# Mutating a nanobody against a translation elongation factor-like protein

The target was a translation elongation factor-like protein from the Microgenomates group.

Target sequence: MAKEGKKVGIVTHFYDKLGVGIIKLEGPLKKGDHLRFEGHSTNFDQVVSEMQFDHKDIDSGAKGKEVGIKLDDKVREGDKVYLV

Starting nanobody, numbered sequentially rather than by an antibody scheme: QVQLQESGGGLVQAGGSLRLSCAASGSFDRHNRMGWYRQAPGKQRELLASIGSEGGTDYADSVKDRFTISRDNAKNTVYLQINSLKPEDTAVYYCNSRPPFAPSSEGSYWGQGTQVTVSS

Co-folded model of the target and the binder:
């Protein structure tokens, strides 16, 4: 699982019923990017497949935006997000 | 979960105006998109206006010149100003709170509705 990736965001909310995480971006992110989610009880990787901002499908997100991403597993507020 | 309470409906003469309010409570999340819908008897519920967490608005073409949606995040409240009312605007008006990726009919939160009746 290799080396520590570049931090690209932090989880600010999780809609557990929908499996959607809200991530405040600290760097650019696009569909197809490989992410690692890390926190006290969180450690998994996934690819960005669906991403929304303000309920519109987007292919990329910029630093400073809070984007919604469909997640494969649960996350908690404060979990860190890395590009790997 | 989110609980929504609409208010501001009533009986009004054609040409009049009303301001509808939708107060959200419970575990409200500011990332939800808020919307106003209406349903007249025998018709399907239709989207009138919606507003995102950053203030971006969308309107149905049929109402965009007469209706204005706004949002006060500090009060967890969304408003719909409805002007130049016509008898065909008579309907139950519903507030909706939609998390990211949620369709309007599933995974969304709905209020109980407020009746607007426009007399000619």
């Amino acid at each position: 699982m290799a080396k520590e990736g570049k931090k690209v965001g932090i989880v600010t909310h999780f809609y557990d019923k929908l499996g959607v995480g809200i991530i405040k971006l600290e760097g650019p992110l696009k569909k197809g990017d490989h992410l690692r989610f890390e926190g006290h009880s969180t450690n998994f990787d996934q690819v960005v497949s669906e991403m929304q901002f303000d309920h519109k499908d987007i292919d990329s997100g910029a630093k400073g935006k809070e984007v919604g991403i469909k997640l494969d597993d649960k996350v908690r507020e404060g979990d860190k997000v890395y590009l790997v | 979960q989110v609980q929504l309470q609409e208010s501001g409906g009533g009986l009004v003469q054609a040409g009049g105006s009303l301001r509808l309010s939708c107060a959200a409570s419970g575990s409200f999340d500011r990332h939800n998109r808020m919307g106003w819908y209406r349903q007249a008897p025998g018709k399907q519920r239709e989207l009138l206006a919606s507003i995102g967490s950053e203030g971006g608005t969308d309107y149905a073409d049929s109402v965009k010149d007469r209706f204005t949606i706004s949002r006060d995040n500090a009060k967890n409240t969304v408003y719909l100003q409805i002007n130049s009312l016509k008898p065909e605007d008579t309907a139950v008006y519903y507030c909706n709170s939609r998390p990211p990726f949620a369709p309007s009919s599933e995974g969304s939160y709905w209020g109980q509705g407020t009746q607007v009746t426009v007399s000619s």

Every structure and effect described here was computed, and none was measured.

## R33N/E54R/G56V

In the starting design, the first reference, binder R33 formed a salt bridge with target D54 and lay against H55. Binder E54 touched target F53, and G56 grazed target D54.

The variant was predicted to bind worse and was dropped. It could not be placed reliably on the target, so the cause remained unclear.

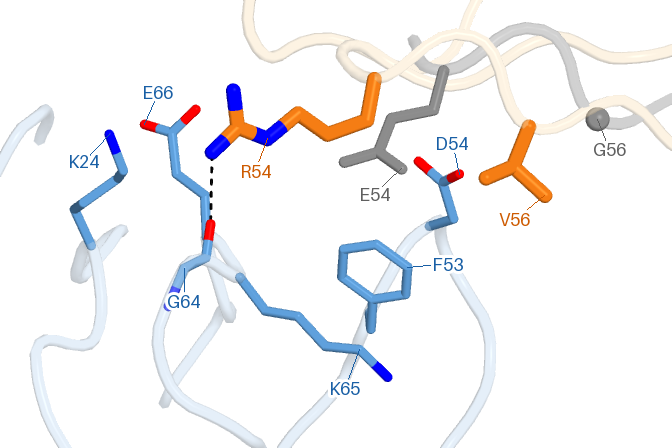
E54R and G56V near target F53, D54 and E66, with old side chains gray, new ones orange and target residues blue. These views use one predicted model apiece and draw its polar contacts as dashes; the text follows the consensus of the predictions, so the two can differ.

## R30F/G56D/P99V

Binder R30 paired with target E66, and G56 skimmed target D54. Binder P99 rested against target Y15 and L18, with a backbone hydrogen bond to H55.

Predicted binding hardly changed, and the reference stayed. F30 found no stable partner, D56 sat near the like-charged target D54, and V99 lost target L18. New hydrogen bonds from binder R98 and A102 to target H55 may have offset the losses.

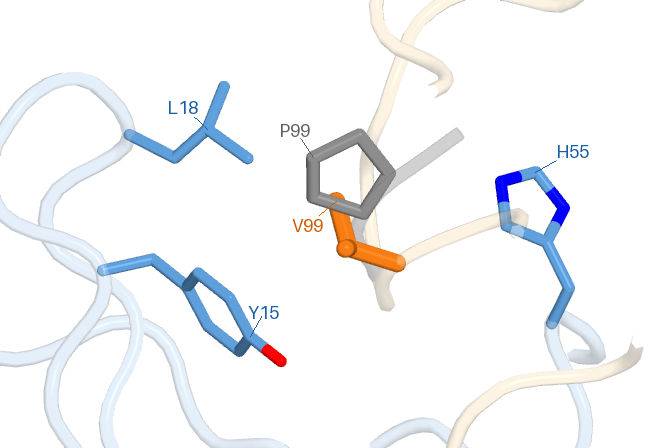
P99V with target Y15, L18 and H55.

## G107Y

Binder G107, in CDR3, had no lasting contact with the target.

Tyrosine was predicted to strengthen binding, and this variant became the reference. Its ring reached target L18, probably covering nonpolar surface that glycine could not. CDR1 also gained contacts with target Y15 and H55, although binder R33 lost its salt bridge and P99 its backbone hydrogen bond.

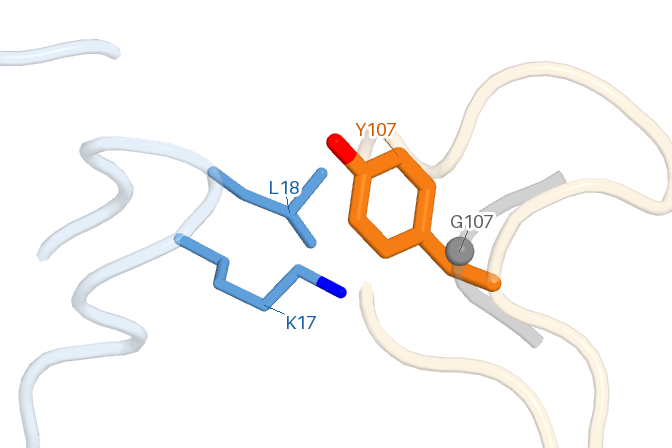
G107Y with target K17 and L18.

## E54H

Binder E54, in CDR2, touched target F53 and D54, made a backbone hydrogen bond to the latter, and sat near the like-charged E66.

Histidine was computed to be unfavorable and was not kept. No dependable binding geometry emerged. Removing an apparent charge repulsion was evidently not enough in this background.

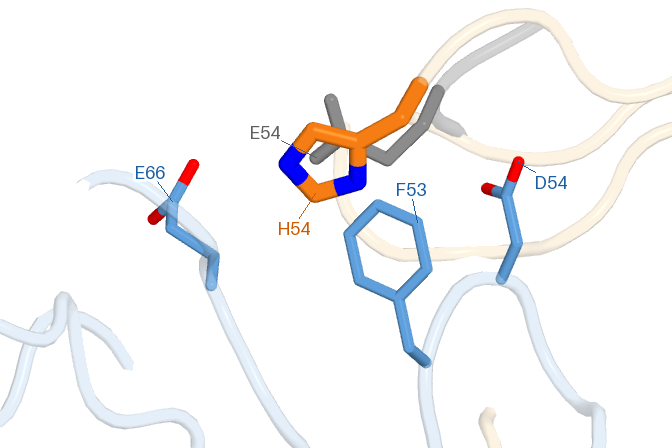
E54H with target F53, D54 and E66.

## E54V/G56F/A102G

Binder E54 lay against target F53 and D54, G56 made a backbone hydrogen bond to target D54, and A102 brushed target L18.

This set was predicted to bind far worse and was discarded. The modelled complex was too uncertain to interpret, and no single mutation could be blamed.

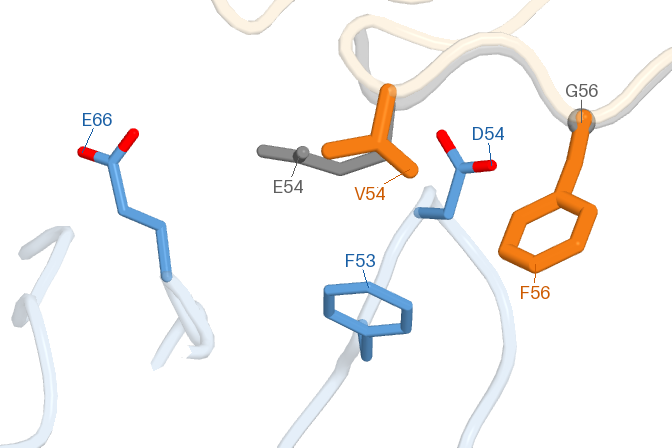
E54V and G56F, laid onto the earlier design's pose, with target F53, D54 and E66.

## G55S/G56K/P99I

Binder G55 only grazed target D54, while G56 bonded to it through the backbone. Binder P99 touched target Y15 and L18.

The mutations were predicted to weaken binding, so the reference held. The nanobody's position became uncertain. Replacing two glycines and a proline may have altered the loops' preferred shapes.

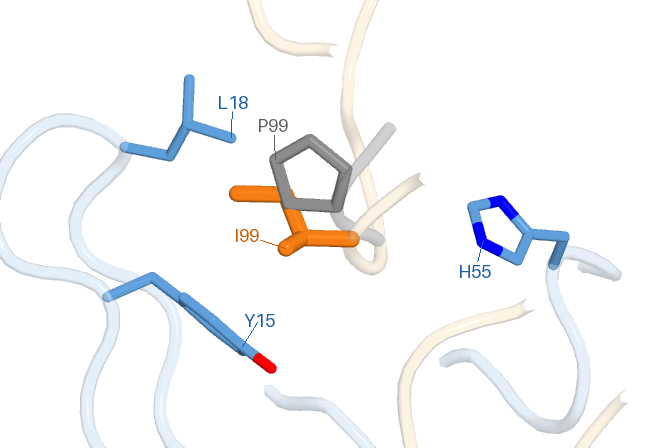
P99I with target Y15, L18 and H55.

## Y107L

The ring of binder Y107 rested against target L18.

Leucine was predicted to bind worse, and tyrosine stayed. No trustworthy arrangement was found. Since leucine is also hydrophobic, the result suggested that the ring's reach or flat shape mattered.

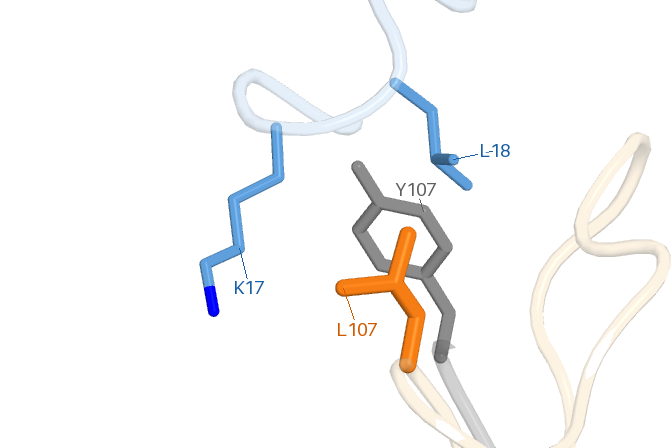
Y107L with target K17 and L18.

## D29S/H31Y/N32D/E54H

In CDR1, binder D29 hydrogen-bonded to target H13 and Y15, and N32 to target Y15. Binder H31 touched target Y15, I22 and E66 and bonded to H55 and E66. Binder E54 lay against target F53 and D54, near E66.

The combination was computed to be favorable and became the reference. S29 and D32 preserved their predecessors' bonds. Y31 added a hydrogen bond to target T12 and contact with H13, while H54 touched target F53 and E66 without an acidic charge.

The longer reach of Y31 plausibly helped, though no mutation was isolated here. E54H alone had been predicted to weaken binding, so its effect either depended on its neighbors or was outweighed.

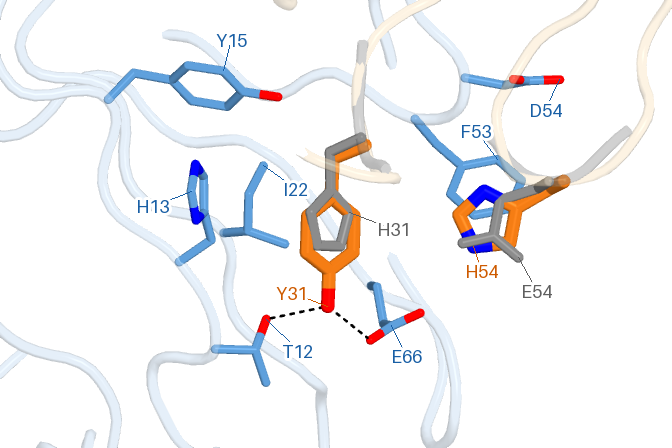
H31Y and E54H with target T12, H13, Y15, I22, F53, D54 and E66.

## R33S/G55F/S108A

In this reference, binder R33 again formed a salt bridge with target D54, and it touched H55 and bonded to it through the backbone. Binder G55 skimmed target D54, and S108 had no regular partner.

The variant was predicted to bind better and was carried forward. S33 kept the target H55 contacts without the salt bridge, F55 still only grazed target D54, and A108 remained unengaged. Binder H54 gained contact with target D54, perhaps because the loops settled differently, but the contacts did not clearly explain the gain.

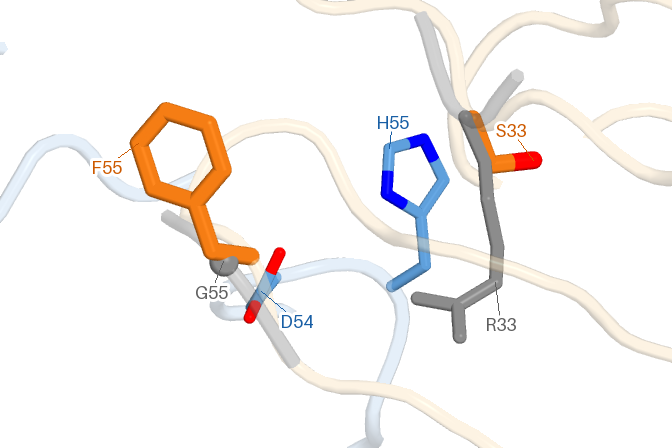
R33S and G55F with target D54 and H55.

## D32N/S33R/F55G/G56R

Binder D32 hydrogen-bonded to target Y15, and S33 to target H55. Binder F55 brushed target D54, to which G56 made a backbone bond.

These mutations were predicted to weaken binding and were rejected. R33 restored the salt bridge, but backbone bonds at binder positions 32, 33 and 56 disappeared. R56 lay against the similarly positive target K56, which lost its salt bridge with binder D58. Repulsion there may have contributed.

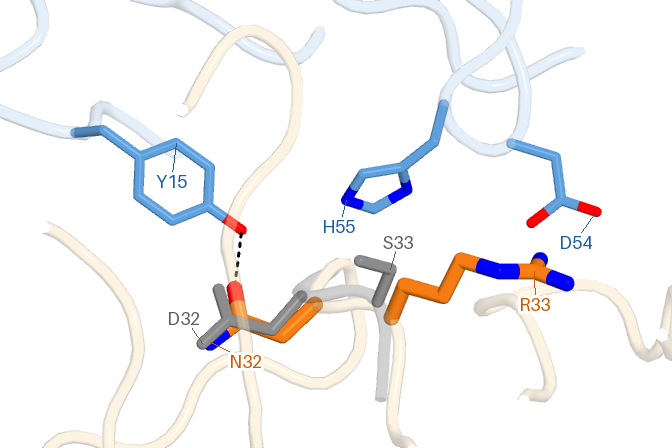
S33R and D32N with target Y15, D54 and H55.

## S29N/G52Y/P100Q/F101Y

Binder S29 touched target H13 and Y15, G52 grazed target D54 and H55, and P100 lay against target Y15 and H55. Binder F101 nestled among target V20, E50, M51, Q52, G68, I69 and K70, with a backbone bond to Q52.

The set was computed to be strongly unfavorable and was abandoned. It yielded no credible complex. Added polarity at the closely fitted CDR3 tip was one possible cause, and crowding by Y52 another.

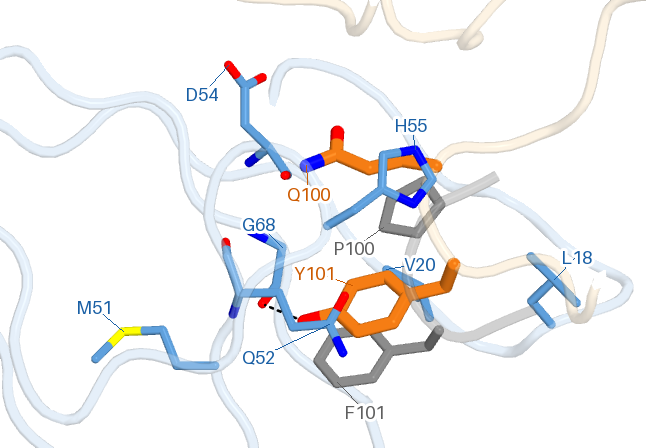
F101Y and P100Q with target L18, V20, M51, Q52, D54, H55 and G68.

## R98A

Binder R98 had only a glancing contact with target H55.

Alanine was computed to be about neutral, and the reference kept arginine. The faint contact persisted, suggesting that the long, charged side chain contributed little.

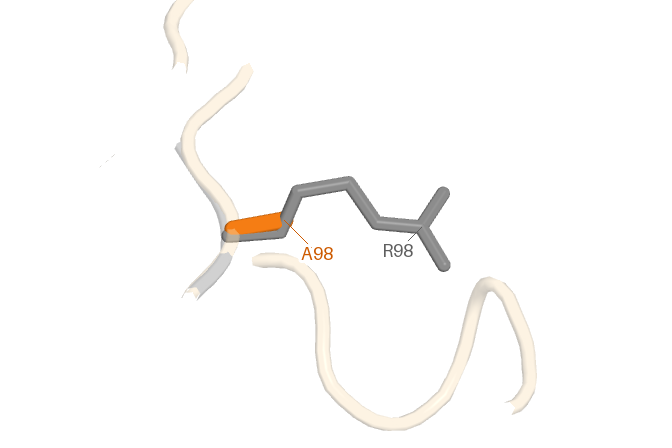
R98A, with no target residue close enough to be drawn.

## S29D/F55L/F101Y/Y107W

Binder S29 bonded to target Y15 and touched H13, while F55 skimmed target D54. Binder F101 occupied its site around target V20 and I69, and Y107 touched target K17 and L18.

The variant was predicted to bind worse and was set aside. D29 bonded to target H13 instead of Y15, L55 gained a backbone bond to target D54, and W107 kept the existing contacts. Y101 hydrogen-bonded to the backbone of target M51 and G68 but lost its packing against them and its bond to Q52. The hydroxyl may have disturbed a snug fit, although the other mutations could share the cost.

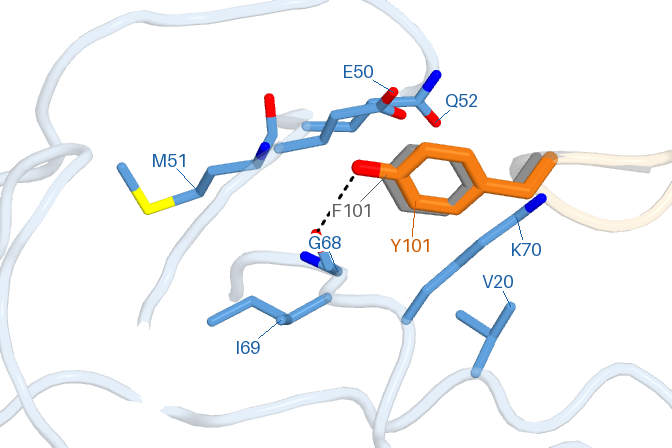
F101Y with target V20, E50, M51, Q52, G68, I69 and K70.

## S53D

Binder S53 made a backbone hydrogen bond to target D54.

Aspartate was predicted to strengthen binding, giving a new reference. It kept that bond despite bringing two negative charges together. Elsewhere, binder P100 gained target V20 and Y107 lost target K17. The local contacts did not explain the improvement, which may have reflected a shift in how the loops sat.

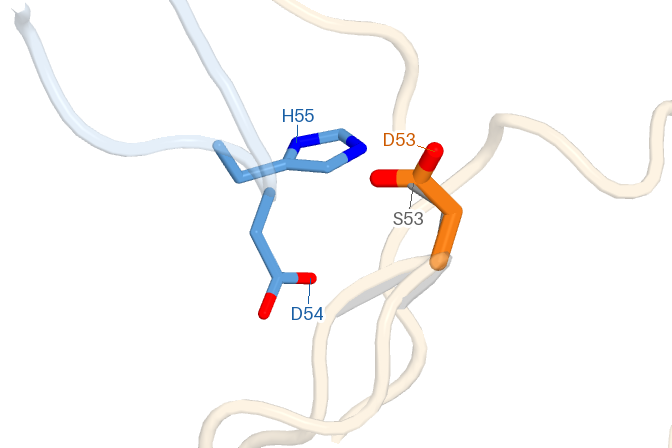
S53D with target D54 and H55.

## Y31F/D53S/H54E/Y107L

Binder Y31 hydrogen-bonded to target T12 and E66, and D53 to target D54. Binder H54 touched target F53 and bonded to D54 and E66, while Y107 lay against target L18.

This variant was predicted to bind far worse and was not retained. F31 kept its packing but, lacking a hydroxyl, lost the bonds to target T12 and E66. Binder E54 replaced another bond to target E66 with a like-charge approach. S53 and L107 kept their contacts, but each undid a substitution that the predictions had favored on its own, so several losses probably added up.

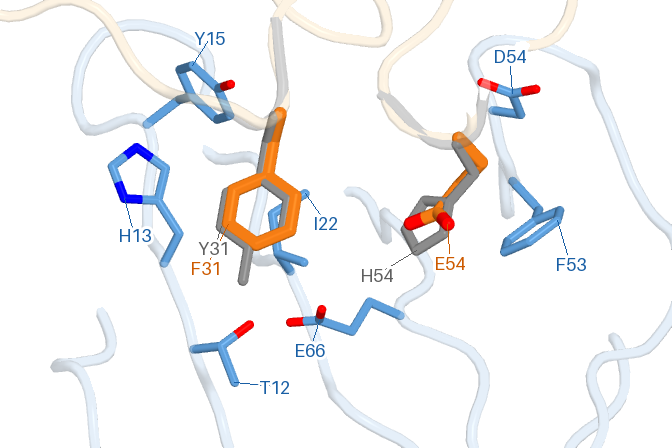
Y31F and H54E with target T12, H13, Y15, I22, F53, D54 and E66.

## H54K

Binder H54 lay against target F53, D54 and E66 and hydrogen-bonded to the last two.

Lysine left predicted binding essentially unchanged, so histidine stayed. K54 formed a salt bridge with target E66 but no longer packed against it, apparently an even trade.

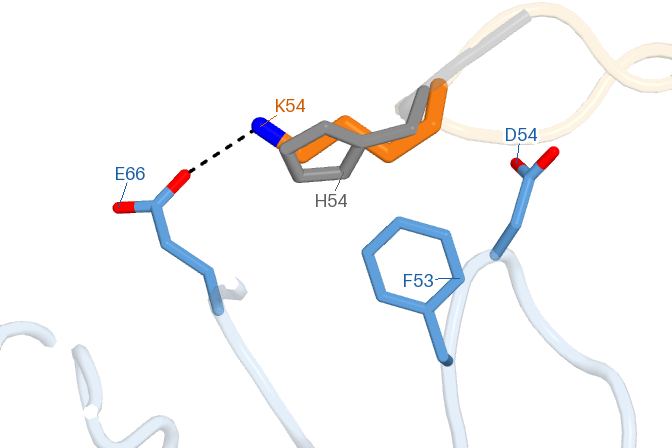
H54K with target F53, D54 and E66.

## S33Y

Binder S33 touched target H55 and bonded to it through the backbone.

Tyrosine was computed to be unfavorable, and serine was retained. Y33 added a hydrogen bond to target Q52 and contact with D54. However, binder Y31 lost its backbone bond to target H55, and P100 lost target V20 and H55. The ring probably made room for itself at its neighbors' expense.

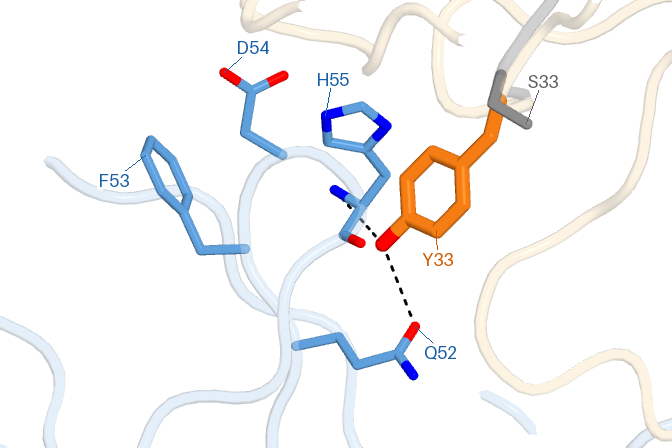
S33Y with target Q52, F53, D54 and H55.

## The resulting design

The best design carried D29S/H31Y/N32D/R33S/S53D/E54H/G55F/G107Y/S108A. It was predicted to bind far better than the start, with a confidently modelled interface.

Final sequence: QVQLQESGGGLVQAGGSLRLSCAASGSFSRYDSMGWYRQAPGKQRELLASIGDHFGTDYADSVKDRFTISRDNAKNTVYLQINSLKPEDTAVYYCNSRPPFAPSSEYAYWGQGTQVTVSS

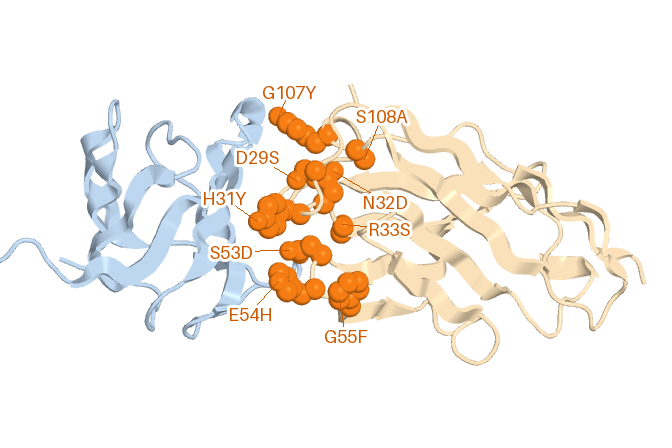
The final complex, with the target pale blue, the binder pale orange and side chains that differ from the start as orange spheres.

## What this target wants

The predictions favored a nonpolar CDR3 tip, with binder P99 and P100 against target Y15 and F101 in the site around target V20 and I69, although F101 was never changed alone. Binder position 107 did best with a tyrosine covering target L18.

In CDR1, the favored design used binder Y31 to pack against target H13, Y15 and I22 while bonding to T12 and E66. Small polar residues at binder positions 29, 32 and 33 supplied hydrogen bonds to target H13, Y15 and H55.

CDR2 held target D54 through backbone bonds and paired binder D58 with target K56. The predictions favored aspartate at binder position 53 and, in the final background, histidine or lysine at 54, facing target E66.

They argued against tyrosine at binder position 33 and leucine at 107. Less certainly, because these came with other mutations, they disfavored tyrosine at 101 and bulky or positive replacements for G56. An added salt bridge or hydrogen bond was no guarantee of better predicted binding, especially when neighboring contacts were lost.